# Substitutions in a minibinder against a YgjP-like metallopeptidase domain

The target is a YgjP-like metallopeptidase domain-containing protein from Actinomycetes.

Target sequence: MPALISKWEQKLDLKVPRWSIRRMKTKWGSCNRETRHIWINVELAKKHPDCLEYILVHEMTHYLERNHGERFTTLMDGFMPDWRSRRDQLNDAPLAEEDWEQRRA

Starting binder: MSEEELFREAKRYLREYIRRARRRGLPSSRLYSLFRSLADDGEVTADAETGYLLFELLEAAGRFLRDRGASESLFRRLIYIMAEVAKEEMQ

Predicted complex (target, then binder):
């Protein structure tokens, strides 16, 4: 899926200079708008690939719009018309908490 | 099946994916390092190509657990198993 990031960089005319895989308790993804760094939750590896693609586009759209208002949803509708279906698929399986809770460092 | 049996099967299953990643340009020494960082620290940063190959391996581990009805809580253990296999594949 370097094709996945490159695909959406081309479609959105945006660059993703860095991204990380991270275990996150409450989020599937995160974005720093200043550095354009995207974090992808490691738990997405357990979901259908359409969910990963949705999260990537969602976080890249935050480069253009910080808030989840009308402009954000209008952008998403244009970029990925079925984004609500993919979001709903992801929401049917909430994040598991337990296997990372016992880290010492 | 016992956890010992499950993990033996996991090693056999995931070794083929690790060998495929090596053939696609991701050396086993690099995979070892990346899997250890992810499992130990809960985070790893990579360029897009490396991150993609790494995520494919993670998806294979998740699928292995799901297909066998195993607990999802073992996912981190499978990341360590992939690190172990990557170390074994270093030649």
């Amino acid at each position: 899926m370097p094709a996945l990031i490159s695909k959406w960089e081309q479609k959105l005319d945006l660059k993703v200079p860095r991204w990380s895989i991270r275990r996150m308790k409450t989020k599937w993804g995160s974005c720093n708008r200043e550095t354009r760094h995207i974090w992808i939750n490691v738990e997405l590896a357990k979901k259908h690939p359409d969910c990963l693609e949705y999260i990537l586009v969602h976080e890249m759209t935050h480069y253009l719009e910080r808030n989840h208002g009308e402009r954000f949803t209008t952008l998403m509708d244009g970029f990925m018309p079925d984004w609500r279906s993919r979001r709903d698929q992801l929401n049917d399986a909430p994040l598991a908490e337990e296997d990372w809770e016992q880290r010492r460092a | 099946m016992s956890e010992e049996e499950l993990f033996r099967e996991a090693k056999r299953y995931l070794r083929e994916y690790i060998r495929r990643a090596r053939r696609r340009g991701l050396p086993s020494s690099r995979l070892y390092s990346l899997f250890r960082s992810l499992a130990d620290d809960g985070e790893v940063t990579a360029d897009a190509e490396t991150g993609y190959l790494l995520f494919e391996l993670l998806e294979a581990a998740g699928r292995f657990l799901r297909d066998r009805g195993a607990s999802e809580s073992l996912f981190r253990r499978l990341i360590y198993i992939m690190a172990e296999v990557a170390k074994e594949e270093m030649q």

Every structure and binding outcome here is computed, not measured.

## G51S/E59Q/F75V

Binder Gly51 and Glu59, in helix 3, respectively graze target Trp19 and Ile21 and meet target Ala45. Phe75, in helix 4, covers target Val42 and Lys46. Computationally, this mutant binds far less favorably than the incumbent starting design. No reliable pose emerges. Losing the aromatic ring may matter, but the three effects are inseparable.

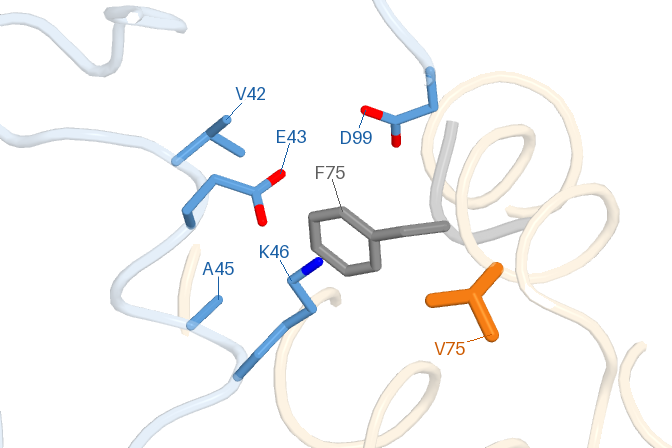
F75V laid onto the earlier pose near target Val42, Ala45 and Lys46, with the old side chain gray, the new one orange and target residues blue. Dashes in these pictures mark polar contacts in a single prediction; the description keeps to bonds found in a majority of the models.

## D40E/Y52H/E59K

Binder Asp40, in helix 2, has no lasting contact; Tyr52, in helix 3, touches target Met1 and Pro2; Glu59 meets target Ala45. The prediction is essentially no change in binding, so the incumbent stays. His52 only brushes Met1, while Lys59 still reaches Ala45, suggesting that this contact does not depend on charge.

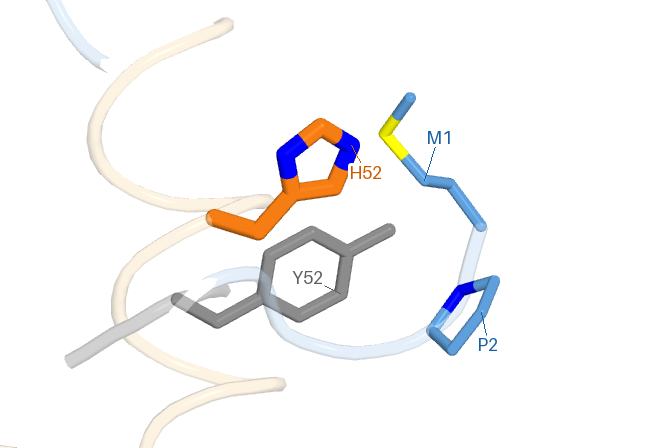
Y52H beside target Met1 and Pro2.

## L65H

Binder Leu65, in helix 3, makes no steady contact. With histidine here, the incumbent is predicted to be outperformed, and L65H is kept. His65 rests against target Lys46, whose long, charge-tipped side chain may suit a polar ring better than leucine.

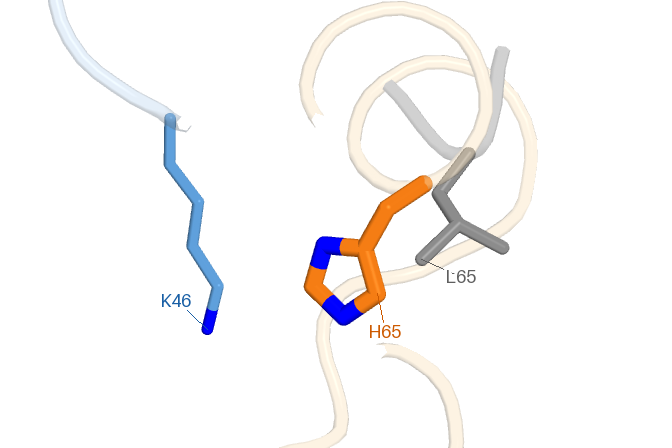
L65H beside target Lys46.

## D47N

Binder Asp47, in strand 1, grazes target Trp19. With D47N, modelled binding comes out weaker than the incumbent's. Asn47 keeps that slight contact, but binder Leu54 leaves target Ile21. The lost negative charge may matter near target Arg18, although the contacts do not establish this.

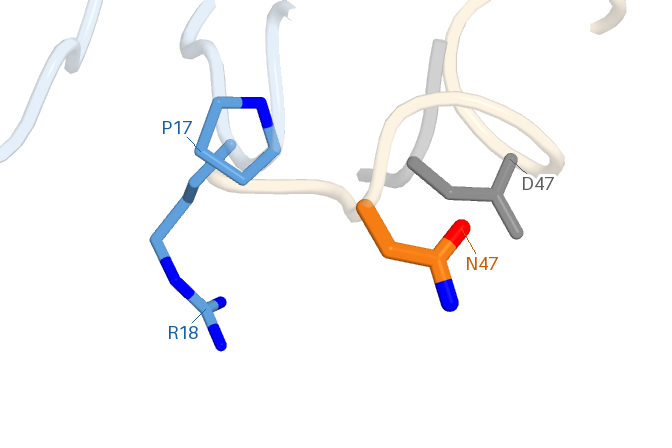
D47N near target Pro17 and Arg18.

## L58F/E59L/G62A

Along binder helix 3, Leu58 touches target Ile21 and Val42, Glu59 meets Ala45, and Gly62 skims Ala45 and Lys46. This mutant is predicted to bind more loosely and is discarded. Phe58 and Leu59 keep the old partners, and Ala62 presses more closely on its own, while binder His65 loses Lys46. Crowding is possible, but no single substitution can be blamed.

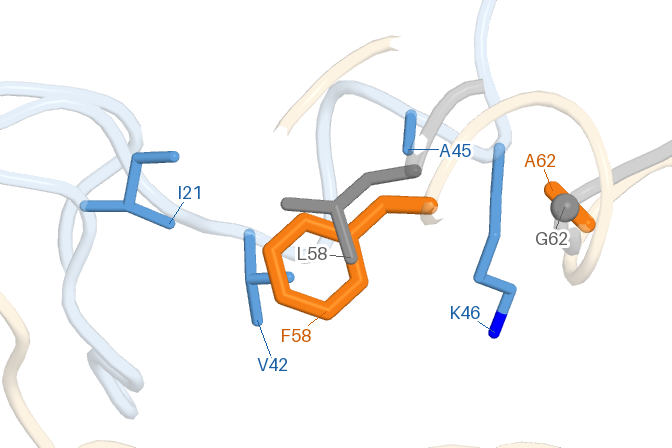
L58F and G62A with target Ile21, Val42, Ala45 and Lys46.

## F55I/L58F/A61V

In binder helix 3, Phe55 touches target Ile21, Ile40, Leu44, Ala45 and Leu52; Leu58 touches Ile21 and Val42; Ala61 lacks a steady partner. The mutant's computed hold is stronger, and it becomes the incumbent.

Ile55 contacts target Ile5 and Ile21, Phe58 extends to Leu44 and Ala45, and Val61 remains uninvolved. Binder Ala48 gains a backbone hydrogen bond to target Pro17. Since L58F also appeared in the preceding, weaker mutant, its ring may need the room that a smaller residue 55 provides.

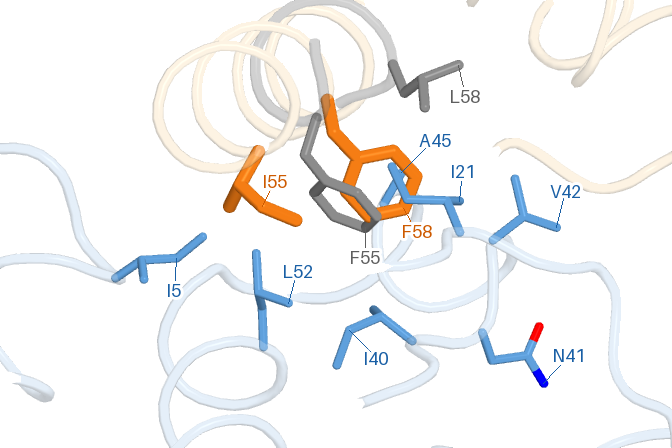
F55I and L58F with target Ile5, Ile21, Ile40, Val42 and Ala45.

## D47A/A48P/G62S

Binder Asp47 skims target residues 17 to 19, loop residue Ala48 bonds to the Pro17 backbone, and Gly62 grazes target Ala45. In the calculation, this mutant compares very unfavorably with the incumbent. It has no dependable pose. Proline lacks an amide hydrogen and probably breaks the backbone bond, though the other substitutions may contribute.

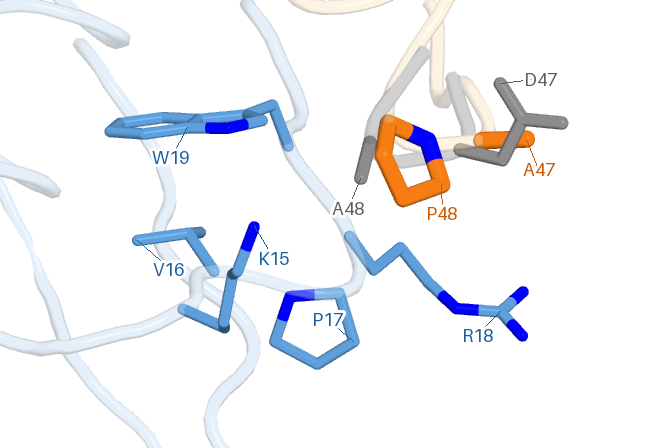
A48P and D47A near target Pro17, Arg18 and Trp19.

## E43Q/V44A/L54I

In binder strand 1, Glu43 forms a salt bridge with target Arg22 and a hydrogen bond with Trp39, while Val44 pairs with the Ile21 backbone. Leu54, in helix 3, also touches Ile21. Predicted binding is greatly reduced, and the incumbent stands. Ala44 and Ile54 retain their contacts, but Gln43 loses both polar links, a likely part of the cost.

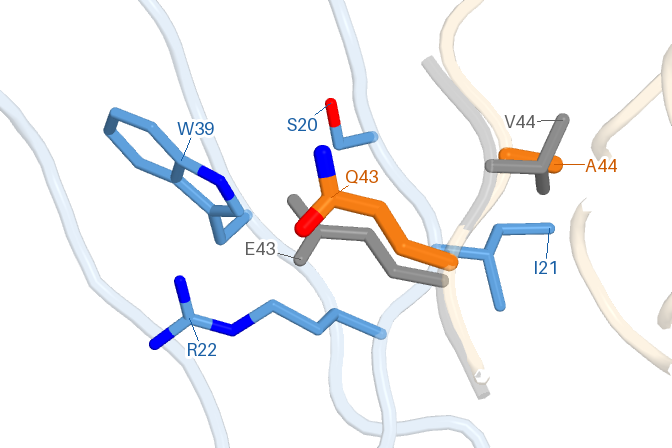
E43Q and V44A with target Ile21, Arg22 and Trp39.

## E43Q/A46G/E56Q

Binder Glu43 holds target Arg22 and Trp39, Ala46 in strand 1 pairs with the Trp19 backbone, and Glu56 in helix 3 brushes Met1 and Pro2. The incumbent is expected to remain much the better binder. Gln56 gains a hydrogen bond to the Met1 backbone, but the salt bridge disappears and binder Leu38, Leu54 and Ile55 all leave target Ile21. Gly46 keeps its backbone bond, yet its flexibility may loosen the strand.

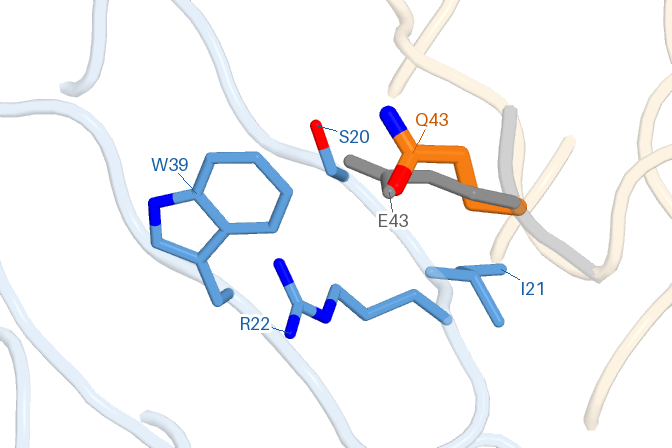
E43Q with target Ser20, Ile21, Arg22 and Trp39.

## R66K

Binder Arg66, in helix 3, hydrogen-bonds to the backbone of target Ala45 and Lys47 and lies against Lys46, Lys47 and Pro49. With R66K, predicted binding comes out far weaker, so arginine stays. Lys66 merely brushes target His48. Positive charge appears insufficient: arginine's longer reach and branched set of donors probably let it cap the end of this target helix.

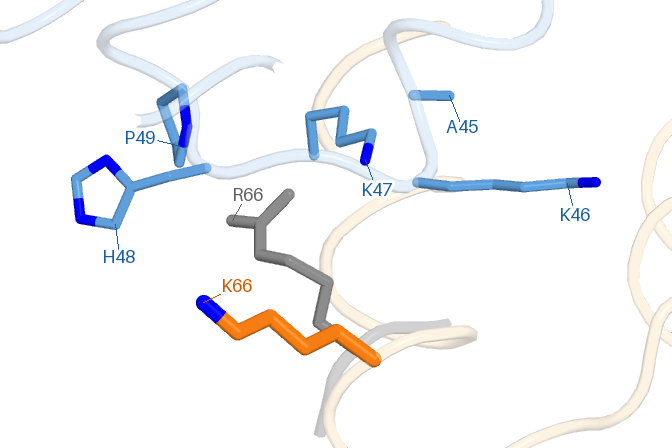
R66K beside target Ala45, Lys46, Lys47, His48 and Pro49.

## E43Q

Here binder Glu43, the partner of target Arg22 and Trp39, changes alone. The mutant is modelled to bind more loosely than the incumbent. Gln43 still touches Arg22 but loses the salt bridge and the Trp39 bond, which suggests that the charge matters. Both earlier E43Q mutants fare worse still, so their other substitutions probably add to the loss.

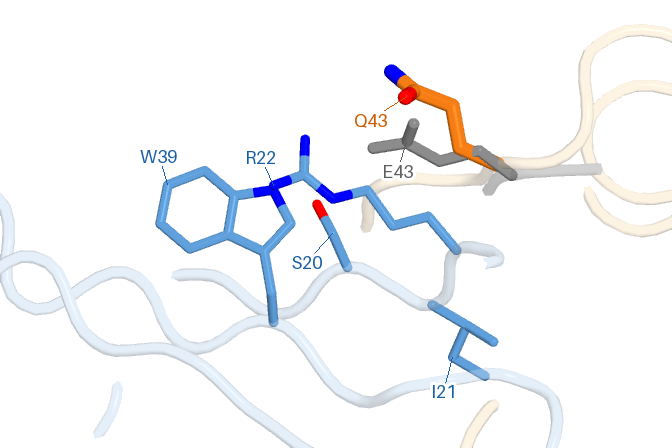
E43Q near target Arg22 and Trp39.

## D47E/Y52A/M90A

Binder Asp47 skims target residues 17 to 19, Tyr52 touches Ile5 and hydrogen-bonds to Glu9, and Met90 in helix 4 has no steady contact. The predicted hold is stronger, and this mutant becomes the incumbent.

Glu47 stays peripheral, Ala90 remains unengaged, and Ala52 keeps only Ile5. Binder Val44 now rests against target Ile21, and Ile55 against Trp19. Removing the bulky tyrosine may let the helix settle, although none of these substitutions is isolated.

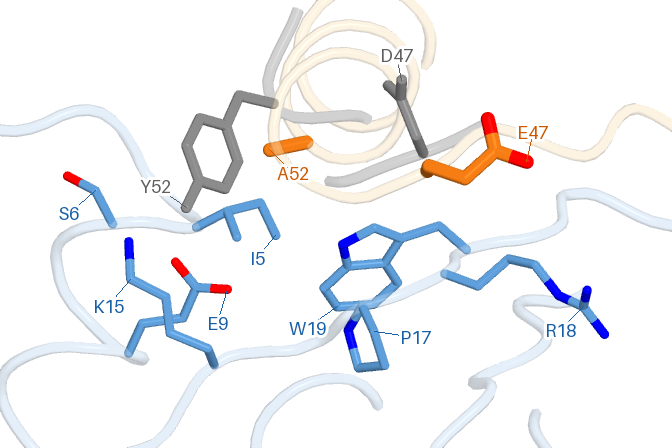
Y52A and D47E with target Ile5, Glu9, Pro17 and Arg18.

## E59L

Binder Glu59 now lies against target Leu52. Computationally, E59L binds comparably to the incumbent and is not adopted. Leucine makes the same contact, so glutamate's hydrocarbon stem probably supplies all the packing needed.

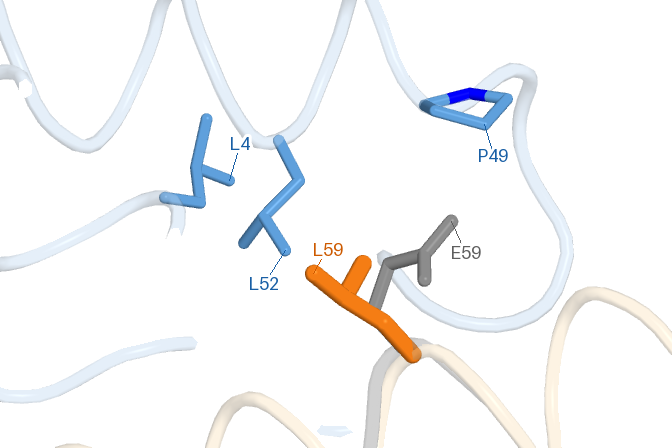
E59L near target Leu4, Pro49 and Leu52.

## G62A

Binder Gly62 grazes target Ala45. The substitution is predicted to leave binding about the same, and glycine stays. Ala62 fits against Ala45 and binder Glu47 gains a salt bridge to target Arg18, but binder Gly42 loses its backbone bond to target Arg23. These changes may cancel.

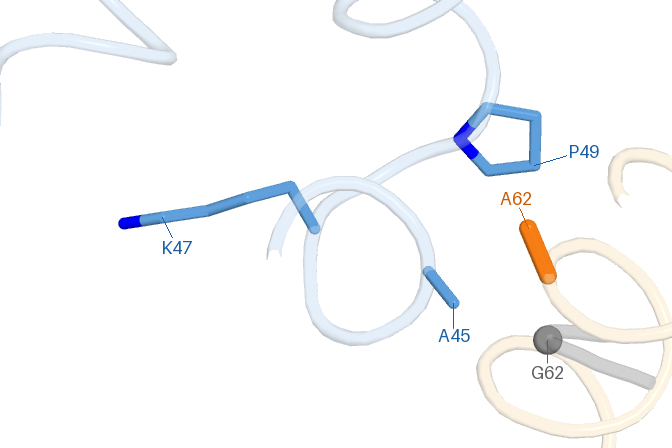
G62A near target Ala45, Lys47 and Pro49.

## T45A/E47Q/E59K

Binder Thr45, in strand 1, touches target Arg18 and hydrogen-bonds to Ser20; Glu47 skims Pro17 and Arg18; Glu59 meets Leu52. The incumbent is predicted to be by far the better binder. The pose shifts, all three positions lose most or all of their contact, and binder Ala48 releases target Pro17. Because Lys59 was tolerated earlier, the lost hydroxyl and the neutralized residue 47 are the likelier causes.

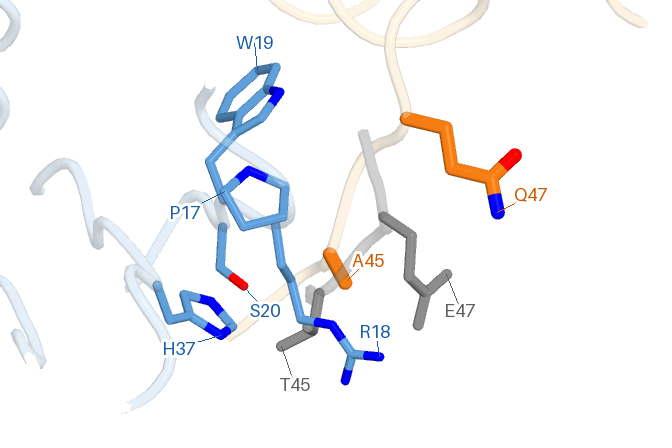
T45A and E47Q with target Pro17, Arg18, Trp19 and Ser20.

## E47D/A52Y/F58L

These substitutions restore starting residues. Binder Glu47 skims target Pro17 and Arg18, Ala52 touches Ile5, and Phe58 covers Ile21, Val42 and Ala45. Computed binding comes out far weaker, and the incumbent stands. Asp47 remains marginal and Tyr52 regains its bond to target Glu9, but Leu58 misses Ala45, and binder Val44 and Ile55 lose their packing against Ile21. With isoleucine at 55, leucine at 58 may leave the hydrophobic patch underfilled.

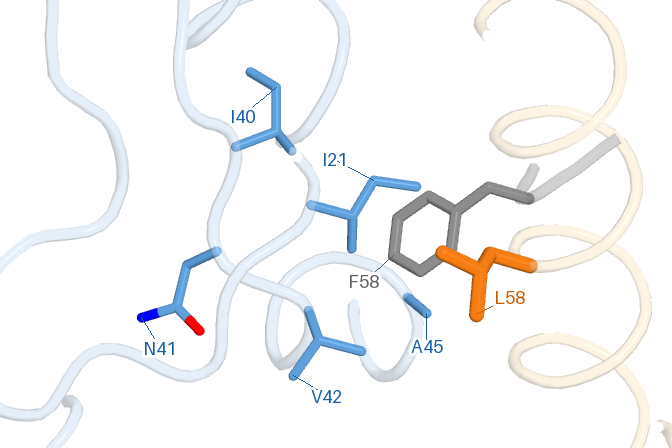
F58L with target Ile21, Ile40, Val42 and Ala45.

## A46N/E49D/F75R

Binder Ala46 pairs with the backbone of target Trp19, Glu49 in helix 3 has no lasting partner, and Phe75 covers target Val42, Ala45 and Lys46. The mutant is predicted to bind far more loosely and is discarded. No trustworthy pose is found. Arg75 would put positive charge on a largely nonpolar surface beside Lys46, though Asn46 could also disturb the binder's strand.

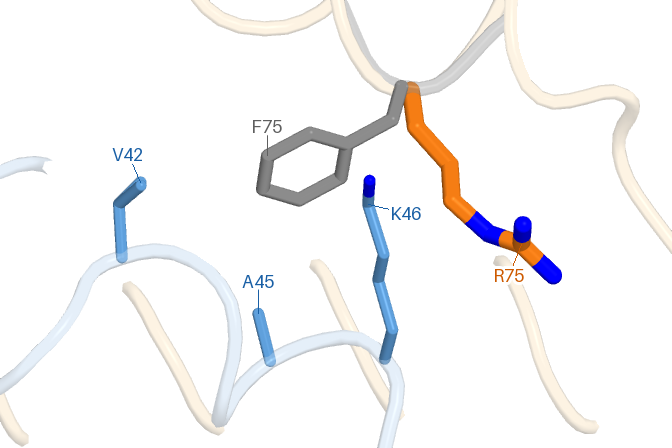
F75R laid onto the earlier pose near target Val42, Ala45 and Lys46.

## L38I

Binder Leu38, in helix 2, touches target Ile21. With L38I, the modelled hold is essentially unchanged, and leucine stays. Ile38 only brushes target Val42, suggesting that this contact tolerates a change in shape.

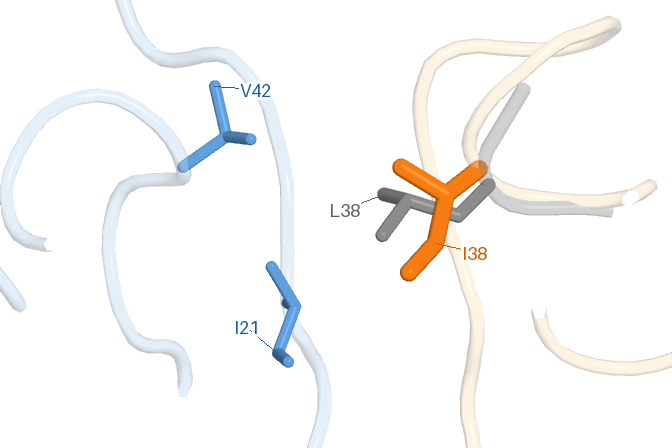
L38I near target Ile21 and Val42.

## The resulting design

The best design carries D47E/Y52A/F55I/L58F/A61V/L65H/M90A. Its interface is modelled with confidence, and it is predicted to bind far better than the starting design.

Final binder: MSEEELFREAKRYLREYIRRARRRGLPSSRLYSLFRSLADDGEVTAEAETGALLIELFEAVGRFHRDRGASESLFRRLIYIMAEVAKEEAQ

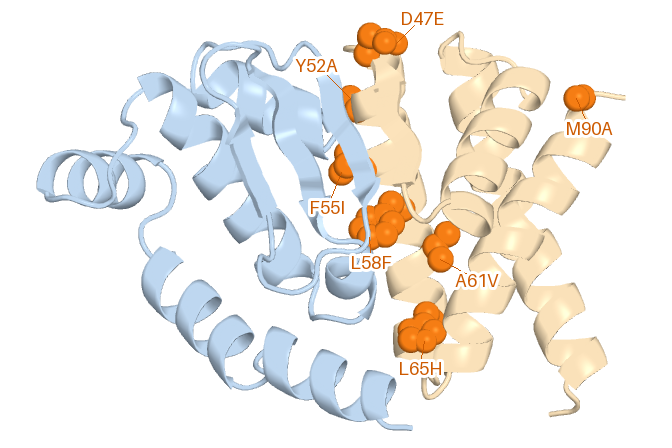
The whole final complex, with the target pale blue, the binder pale orange and side chains that differ from the start as orange spheres.

## What the target wants

The predictions favor a binder whose residues 42 to 48 pair, backbone to backbone, with target residues 17 to 23. Along that stretch, they favor Glu43 opposite target Arg22, probably Thr45 opposite Ser20, and an acidic residue at 47.

The nonpolar patch around target Ile21 and Val42 appears best filled by binder Ile55 and Phe58 together, with a small residue at 52. Near target Ala45 and Lys46, the predictions favor binder His65 and Phe75, and strongly prefer arginine to lysine at 66, although the final model shows Arg66 only against Pro49.

Binder positions 38, 59 and 62 tolerate the single substitutions tried. The changes to avoid are amides at 43 or 47 and lysine at 66. Proline at 48, replacing Ala46 and replacing Phe75 also look risky, though those warnings rest on combined substitutions.